User: The target is the C-deglycosylation enzyme beta subunit from Eubacteriales: MDFQAYNKIFVCKENIQNVKVEGTVIGYEFKIKYPSYRGTFLSCIEELRFKMDGEEIAKDDIYFCLNNKQFLLDELPECFKEYWFVREKATVRVMKAGGIESGEHELNAFMKHRIPYTGYFGQYLVLDSDVTDRLTAE

The starting antibody Fv, with heavy (HC) and light (LC) chains each numbered sequentially, is: VH: EVQLVQSGAEVKKPGASVKVSCKASGYIDEEDWMHWVRQAPGQGLEWIGGILPVVDEAVYRRKFQGRVTMTADTSTSTVYMELSSLRSEDTAVYYCARDEDNSGLDVWGQGTLVTVSS VL: DVQVTQSPSSLSASVGDRVTITCRSSQSLLFLIGKNPLSWYLHKPGKAPQLLIYEASTRASGVPDRFSGSGSGTDFTLTISSLQPEDFATYYCMQDLMLSLTFGQGTKVEIK

Folding the sequences together gives this model.
Amino acid sequence: MDFQAYNKIFVCKENIQNVKVEGTVIGYEFKIKYPSYRGTFLSCIEELRFKMDGEEIAKDDIYFCLNNKQFLLDELPECFKEYWFVREKATVRVMKAGGIESGEHELNAFMKHRIPYTGYFGQYLVLDSDVTDRLTAE
Amino acid sequence: EVQLVQSGAEVKKPGASVKVSCKASGYIDEEDWMHWVRQAPGQGLEWIGGILPVVDEAVYRRKFQGRVTMTADTSTSTVYMELSSLRSEDTAVYYCARDEDNSGLDVWGQGTLVTVSS
Amino acid sequence: DVQVTQSPSSLSASVGDRVTITCRSSQSLLFLIGKNPLSWYLHKPGKAPQLLIYEASTRASGVPDRFSGSGSGTDFTLTISSLQPEDFATYYCMQDLMLSLTFGQGTKVEIK
Repeated sequence: MDFQAYNKIFVCKENIQNVKVEGTVIGYEFKIKYPSYRGTFLSCIEELRFKMDGEEIAKDDIYFCLNNKQFLLDELPECFKEYWFVREKATVRVMKAGGIESGEHELNAFMKHRIPYTGYFGQYLVLDSDVTDRLTAE
Repeated sequence: EVQLVQSGAEVKKPGASVKVSCKASGYIDEEDWMHWVRQAPGQGLEWIGGILPVVDEAVYRRKFQGRVTMTADTSTSTVYMELSSLRSEDTAVYYCARDEDNSGLDVWGQGTLVTVSS
Repeated sequence: DVQVTQSPSSLSASVGDRVTITCRSSQSLLFLIGKNPLSWYLHKPGKAPQLLIYEASTRASGVPDRFSGSGSGTDFTLTISSLQPEDFATYYCMQDLMLSLTFGQGTKVEIK
């Protein structure tokens, strides 16, 4: 099994969208999928980091949204009951006043994650999924 | 509702190759695993391999490594299995099957009989 | 590779009987709490296999409730609570722990 092949599905192709609340643009969002053969519990995500146009996005500005729930990145280790199905798109919402300008942007997405189904003898494979993609904001 | 329709029966001589097609009647999600399973006369089910079109990954049972190639054409919603260097023991019904979202092989093609005889 | 072994290889039963088939894995299939990638199939000659149970105990859509699956780790069971005439077939378990699918050898359920 080539686990790195799943990096192709990590960043979804949908456009980056600004998030608007009561007429005010408070940030932007994009979509990701879990880059593996099987889904996982969110507690198996050891690190999740993003850069936009070369700039690291502060973790406190990021909400991970799945199944109509929102999580701070620091909450993920406690989410041992929240399952991320391999087909489900999660929304990464970034708080940034004024959002993001329309046009092309470079997103780097990094995830360190445990691969639970490789650990049936007490050891887990831990993988880094590190991709850089171009997405359009409209 | 997805249905999988396979190409028709084939009669081959030893040493030849066969290519079986499996077309979805609806749209194949390129993120679905598509597997091939065969049953020789009097035998049980045997997995041959699978392909995930979105990442162009094919995985084969070790027994078939080097003789089997699986490909996908997402524009036509069709997957293919080609088995080369055919032997009489390759005579079997070959099935394609879908695995959506880790739910097991929930949709199966009708089967394709491949007969290898001199 | 992970092997799965079924027992019995065949059985004879009458309509209305309770039928139990076991599947044993060479290693534990439990990779997360409540996650066992073991499925059960029904197969009749001339027809494609049909998924009955996935994740050890979840019935597939449209499968009658007389079919139930149980077990975790290495030992799994398919139960047919009251055998019907259409249930005379060969049954297979299958594991998919690491994308190397392995079927059991099959259990033929015959009319007595």

Reply: Every structure and outcome here comes from prediction, not from measurement.

User: HC Trp33 rests against target Tyr37. If tryptophan 33 to methionine were the only change, would binding remain the same?

Reply: No, it is predicted to decrease. The mutant has no reliable pose, so I can only suggest that flexible methionine supports the tyrosine poorly. Tryptophan stays.

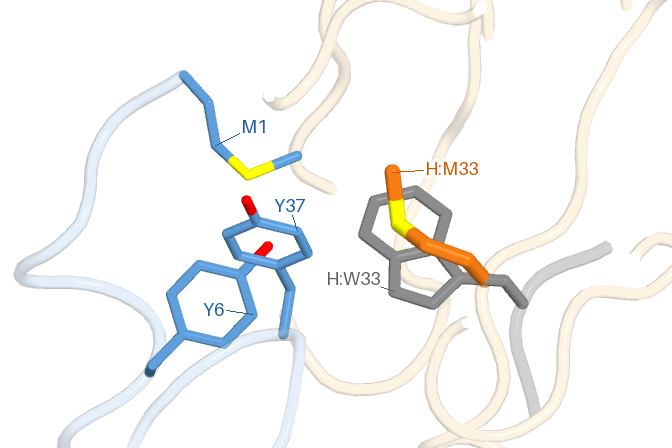
HC tryptophan 33 to methionine near target Met1, Tyr6 and Tyr37, with the old side chain gray, the new orange and the target blue. The close-ups each come from a single predicted structure, whose polar contacts are dashed; only those that persist from model to model count as bonds in the text.

User: LC Met98 touches target Tyr117 and Thr118. In what direction, if any, would methionine 98 to phenylalanine move binding?

Reply: Downward, by prediction, so the starting design stands. The new contacts are uncertain, but a rigid ring may not fit where methionine can bend.

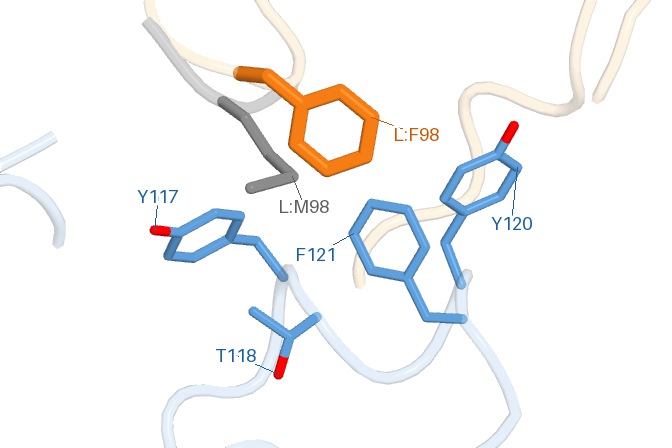
LC methionine 98 to phenylalanine near target Tyr117, Thr118, Tyr120 and Phe121.

User: LC Pro37 lies against target Arg38. Does proline 37 to tyrosine make the binder stickier?

Reply: Yes, it is modelled as stickier and becomes the best design so far. Tyrosine also meets Arg38, probably offering the arginine a broader, aromatic face. Nearby, LC Ile33 gains contact with target Phe41, while LC Asp96 loses a hydrogen bond to target Tyr37.

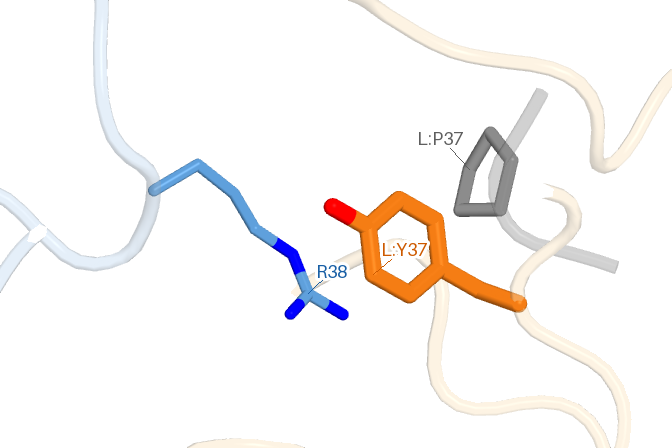
LC proline 37 to tyrosine beside target Arg38.

User: LC Ile33 now sits against target Phe41, Tyr83 and Phe85. With isoleucine 33 to glycine as the only difference, would binding stay the same?

Reply: No, predicted binding falls sharply, and isoleucine stays. No dependable pose emerges, but removing the side chain presumably leaves those three rings without their hydrophobic partner.

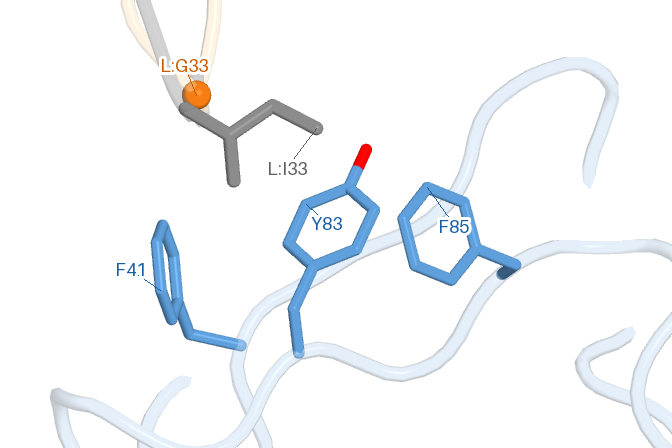
LC isoleucine 33 to glycine near target Phe41, Tyr83 and Phe85.

User: Against those same rings, which way, if any, would LC isoleucine 33 to tyrosine move binding?

Reply: Steeply downward in the prediction, again without a trustworthy pose. Taken with glycine, this suggests that the patch suits a medium-sized aliphatic group, and tyrosine may be too bulky or polar. Isoleucine remains.

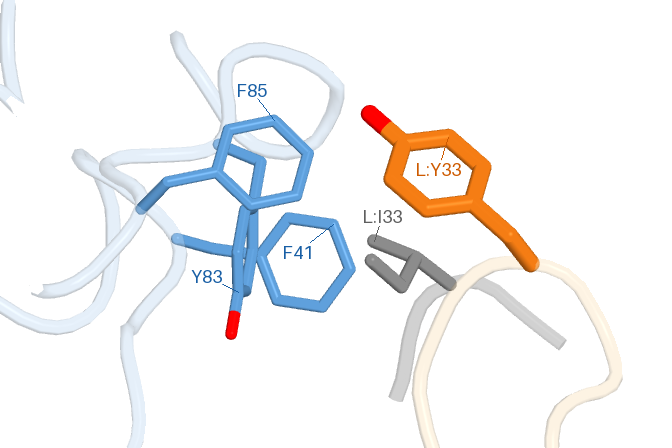
LC isoleucine 33 to tyrosine near target Phe41, Tyr83 and Phe85.

User: Next door, LC Leu32 contacts target Phe41 and Tyr83. Does leucine 32 to glycine make the binder stickier?

Reply: Yes, it is predicted to be stickier, and glycine is carried forward. It only grazes those rings, but LC Leu97 gains contact with target Tyr117, and LC Asp96 gains a backbone hydrogen bond to target Tyr37. Less bulk or more backbone freedom may let the light chain settle better.

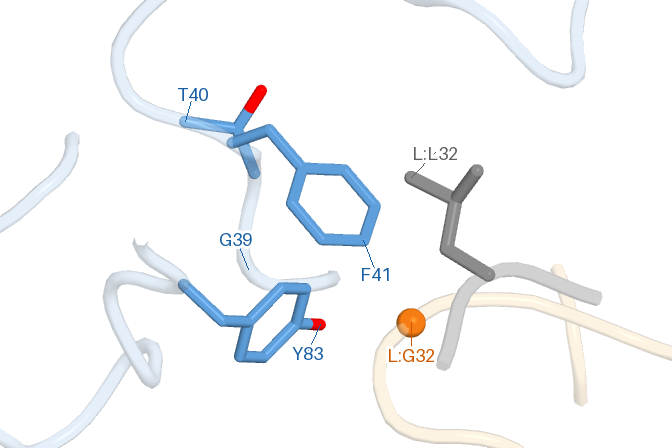
LC leucine 32 to glycine near target Gly39, Thr40, Phe41 and Tyr83.

User: LC Phe31 nestles against target Tyr83, Pro116 and Tyr117. If phenylalanine 31 to tyrosine were the only change, would binding remain the same?

Reply: No, it is expected to increase, so tyrosine is kept. The ring holds all three contacts, and the residue now also touches target Gly39 and hydrogen-bonds to its backbone. The added hydroxyl likely anchors a ring that already fits.

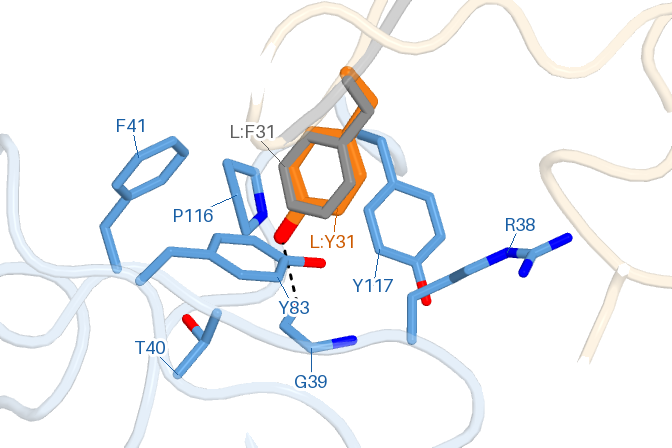
LC phenylalanine 31 to tyrosine among target Gly39, Tyr83, Pro116 and Tyr117.

User: HC Asp32 forms a salt bridge with target Arg87. In what direction, if any, would aspartate 32 to serine move binding?

Reply: Predicted binding stays about level, and aspartate is retained. Serine hardly reaches Arg87, so this bridge seems dispensable, perhaps because other acidic HC residues lie near that arginine.

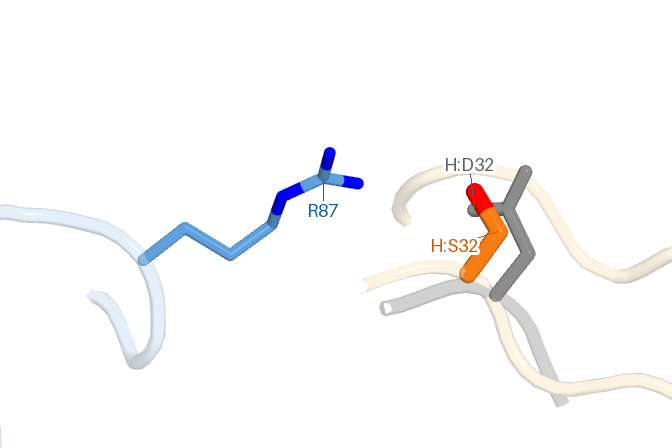
HC aspartate 32 to serine beside target Arg87.

User: LC Asp96 makes backbone hydrogen bonds to target Tyr37 and Arg38, plus a salt bridge with Arg38. Does aspartate 96 to asparagine make the binder stickier?

Reply: Yes, stickier as computed, making this the best design so far. The backbone bonds survive, though the salt bridge goes and HC Asn102 lets go of Arg38. HC Trp33, Leu52 and Glu57 all gain contact with target Phe3. A neutral residue of similar shape may be easier to bury here.

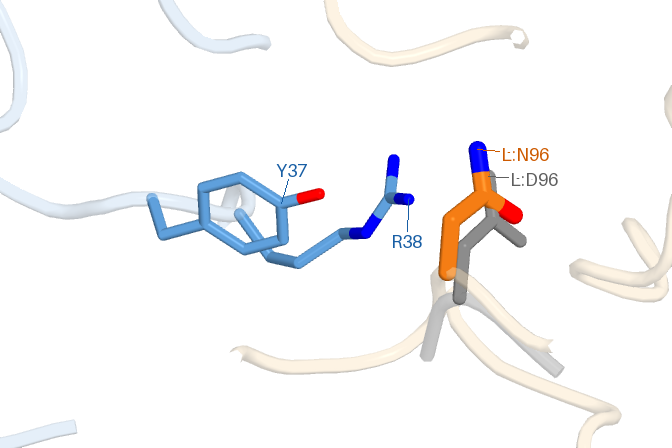
LC aspartate 96 to asparagine beside target Tyr37 and Arg38.

User: HC Leu52 touches target Phe3 and Tyr6, while LC Met98 touches target Met1 and Tyr117. With both leucine 52 to isoleucine and methionine 98 to phenylalanine, would binding remain the same?

Reply: No, a large decrease is predicted, and neither is kept. Isoleucine finds no lasting contact, phenylalanine only brushes target Tyr37 and Thr118, and HC Trp33 loses its hydrogen bond to target Tyr6. Phenylalanine is unfavorable alone in the starting design, so it probably contributes, but each mutation's share is unknown.

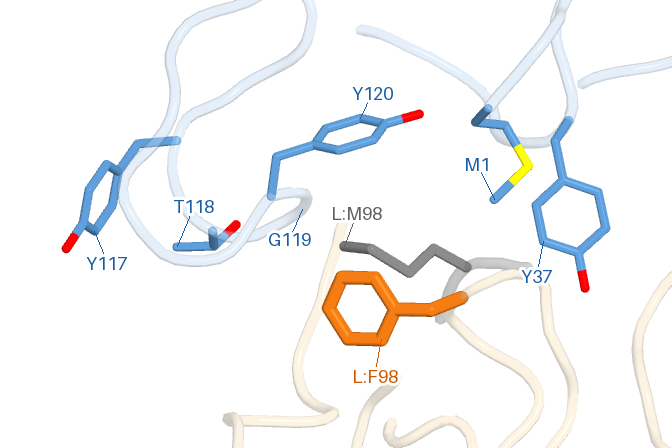
LC methionine 98 to phenylalanine near target Met1, Tyr37, Tyr117 and Thr118.

User: HC Trp33 now contacts target Phe3, Tyr6 and Tyr37, hydrogen-bonding to Tyr6, and LC Tyr37 lies against target Arg38. Which way, if any, would HC tryptophan 33 to leucine with LC tyrosine 37 to tryptophan move binding?

Reply: Upward, by prediction, and both are carried forward. Leucine keeps only the contact with target Tyr37, to which HC Asp99 gains a hydrogen bond, and the new tryptophan lies against Arg38. Leucine may make room while the larger ring covers the arginine better, but neither mutation can be credited alone.

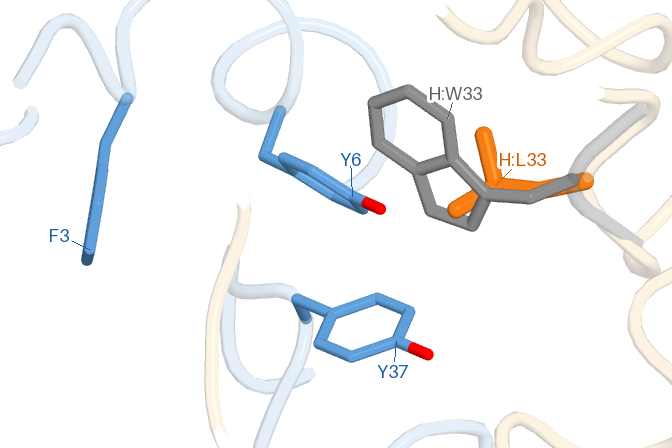
HC tryptophan 33 to leucine near target Phe3, Tyr6 and Tyr37.

User: HC Glu31 has a salt bridge with target Lys33 and touches target Arg87, with a backbone hydrogen bond. LC Asn96 has a backbone bond to target Arg38. Does glutamate 31 to glutamine with asparagine 96 to tryptophan make the binder stickier?

Reply: No, it is modelled as far less sticky, so both are dropped. The binder shifts, with glutamine hydrogen-bonding to target Lys33 and the backbones of Tyr34, Ser36 and Val86. Tryptophan keeps the backbone bond and presses against target Tyr37 and Arg38, while HC Glu57 loses its salt bridge with target Lys8. Tryptophan's bulk may force the shift, though the lost glutamate charge could also matter.

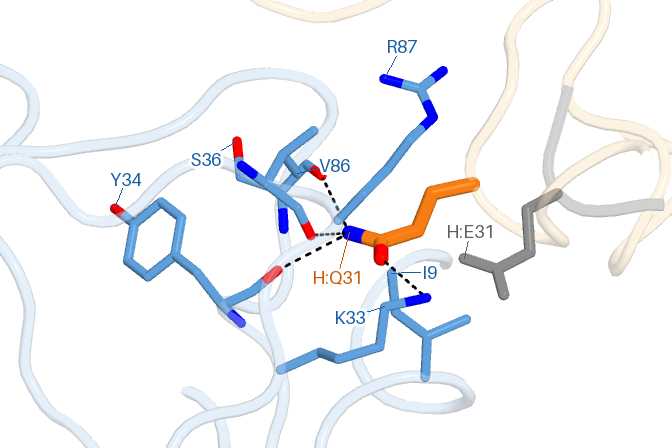
HC glutamate 31 to glutamine among target Ile9, Lys33, Tyr34, Ser36, Val86 and Arg87.

User: LC Asn96 therefore keeps its backbone bond to target Arg38. If asparagine 96 to valine were the only difference, would binding remain the same?

Reply: No, it is predicted to drop greatly, so asparagine stays. Valine preserves that bond, but HC Asp99 loses its hydrogen bond and contact with target Tyr37. A branched, nonpolar side chain may disturb this polar neighborhood.

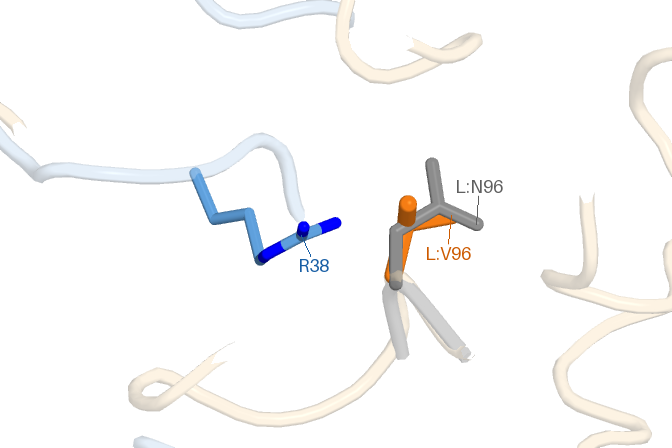
LC asparagine 96 to valine beside target Arg38, with the old binder overlaid on the new pose.

User: LC Ile33 currently touches target Tyr83 and Phe85. In what direction, if any, would isoleucine 33 to leucine move binding?

Reply: Computed binding essentially stays put, and isoleucine remains. Leucine meets both rings and also target Phe41, consistent with this patch accepting either medium-sized aliphatic side chain.

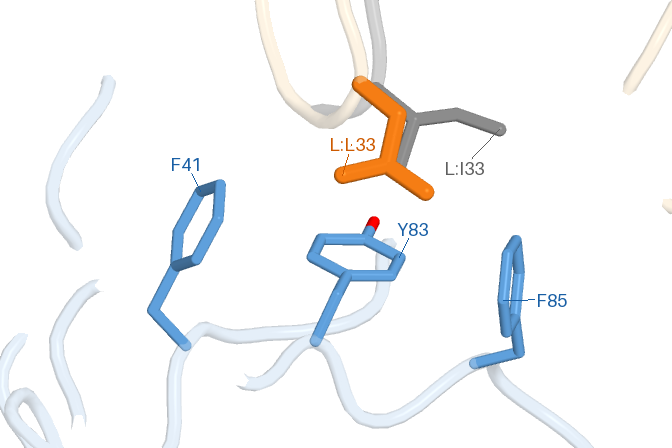
LC isoleucine 33 to leucine near target Phe41, Tyr83 and Phe85.

User: Which design is best overall?

Reply: The one with HC Leu33 and LC Tyr31, Gly32, Trp37 and Asn96. It is predicted to bind far better than the start, with a confidently modelled interface: VH: EVQLVQSGAEVKKPGASVKVSCKASGYIDEEDLMHWVRQAPGQGLEWIGGILPVVDEAVYRRKFQGRVTMTADTSTSTVYMELSSLRSEDTAVYYCARDEDNSGLDVWGQGTLVTVSS VL: DVQVTQSPSSLSASVGDRVTITCRSSQSLLYGIGKNWLSWYLHKPGKAPQLLIYEASTRASGVPDRFSGSGSGTDFTLTISSLQPEDFATYYCMQNLMLSLTFGQGTKVEIK

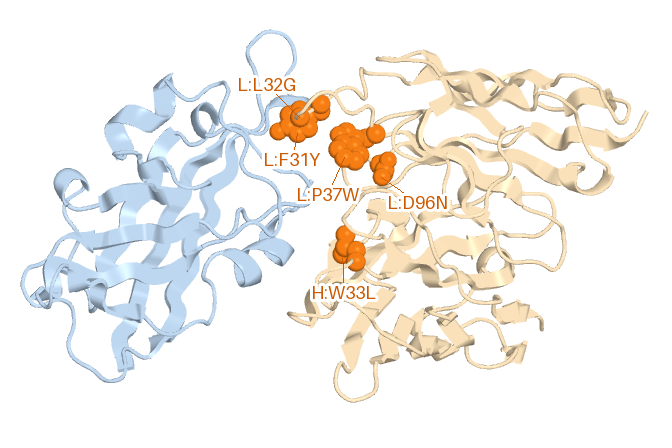
The final complex, with the target pale blue, the binder pale orange and side chains that differ from the start as orange spheres.

User: What does this target want from a binder?

Reply: The predictions favor surrounding target Tyr37, Arg38 and Gly39, with an aromatic ring at LC 37, a tyrosine at LC 31 to bond the backbone, and a compact, neutral, polar asparagine at LC 96. Leucine at HC 33 works alongside LC Trp37. Target Tyr83 and Phe85 suit isoleucine or leucine at LC 33, with glycine at LC 32, and target Tyr117 suits flexible methionine at LC 98. Acidic HC residues pair with target Lys8, Lys33 and Arg87, though the charge at HC 32 appears optional.

The predictions argue against glycine or tyrosine at LC 33, phenylalanine at LC 98, methionine at HC 33, and valine or possibly tryptophan at LC 96.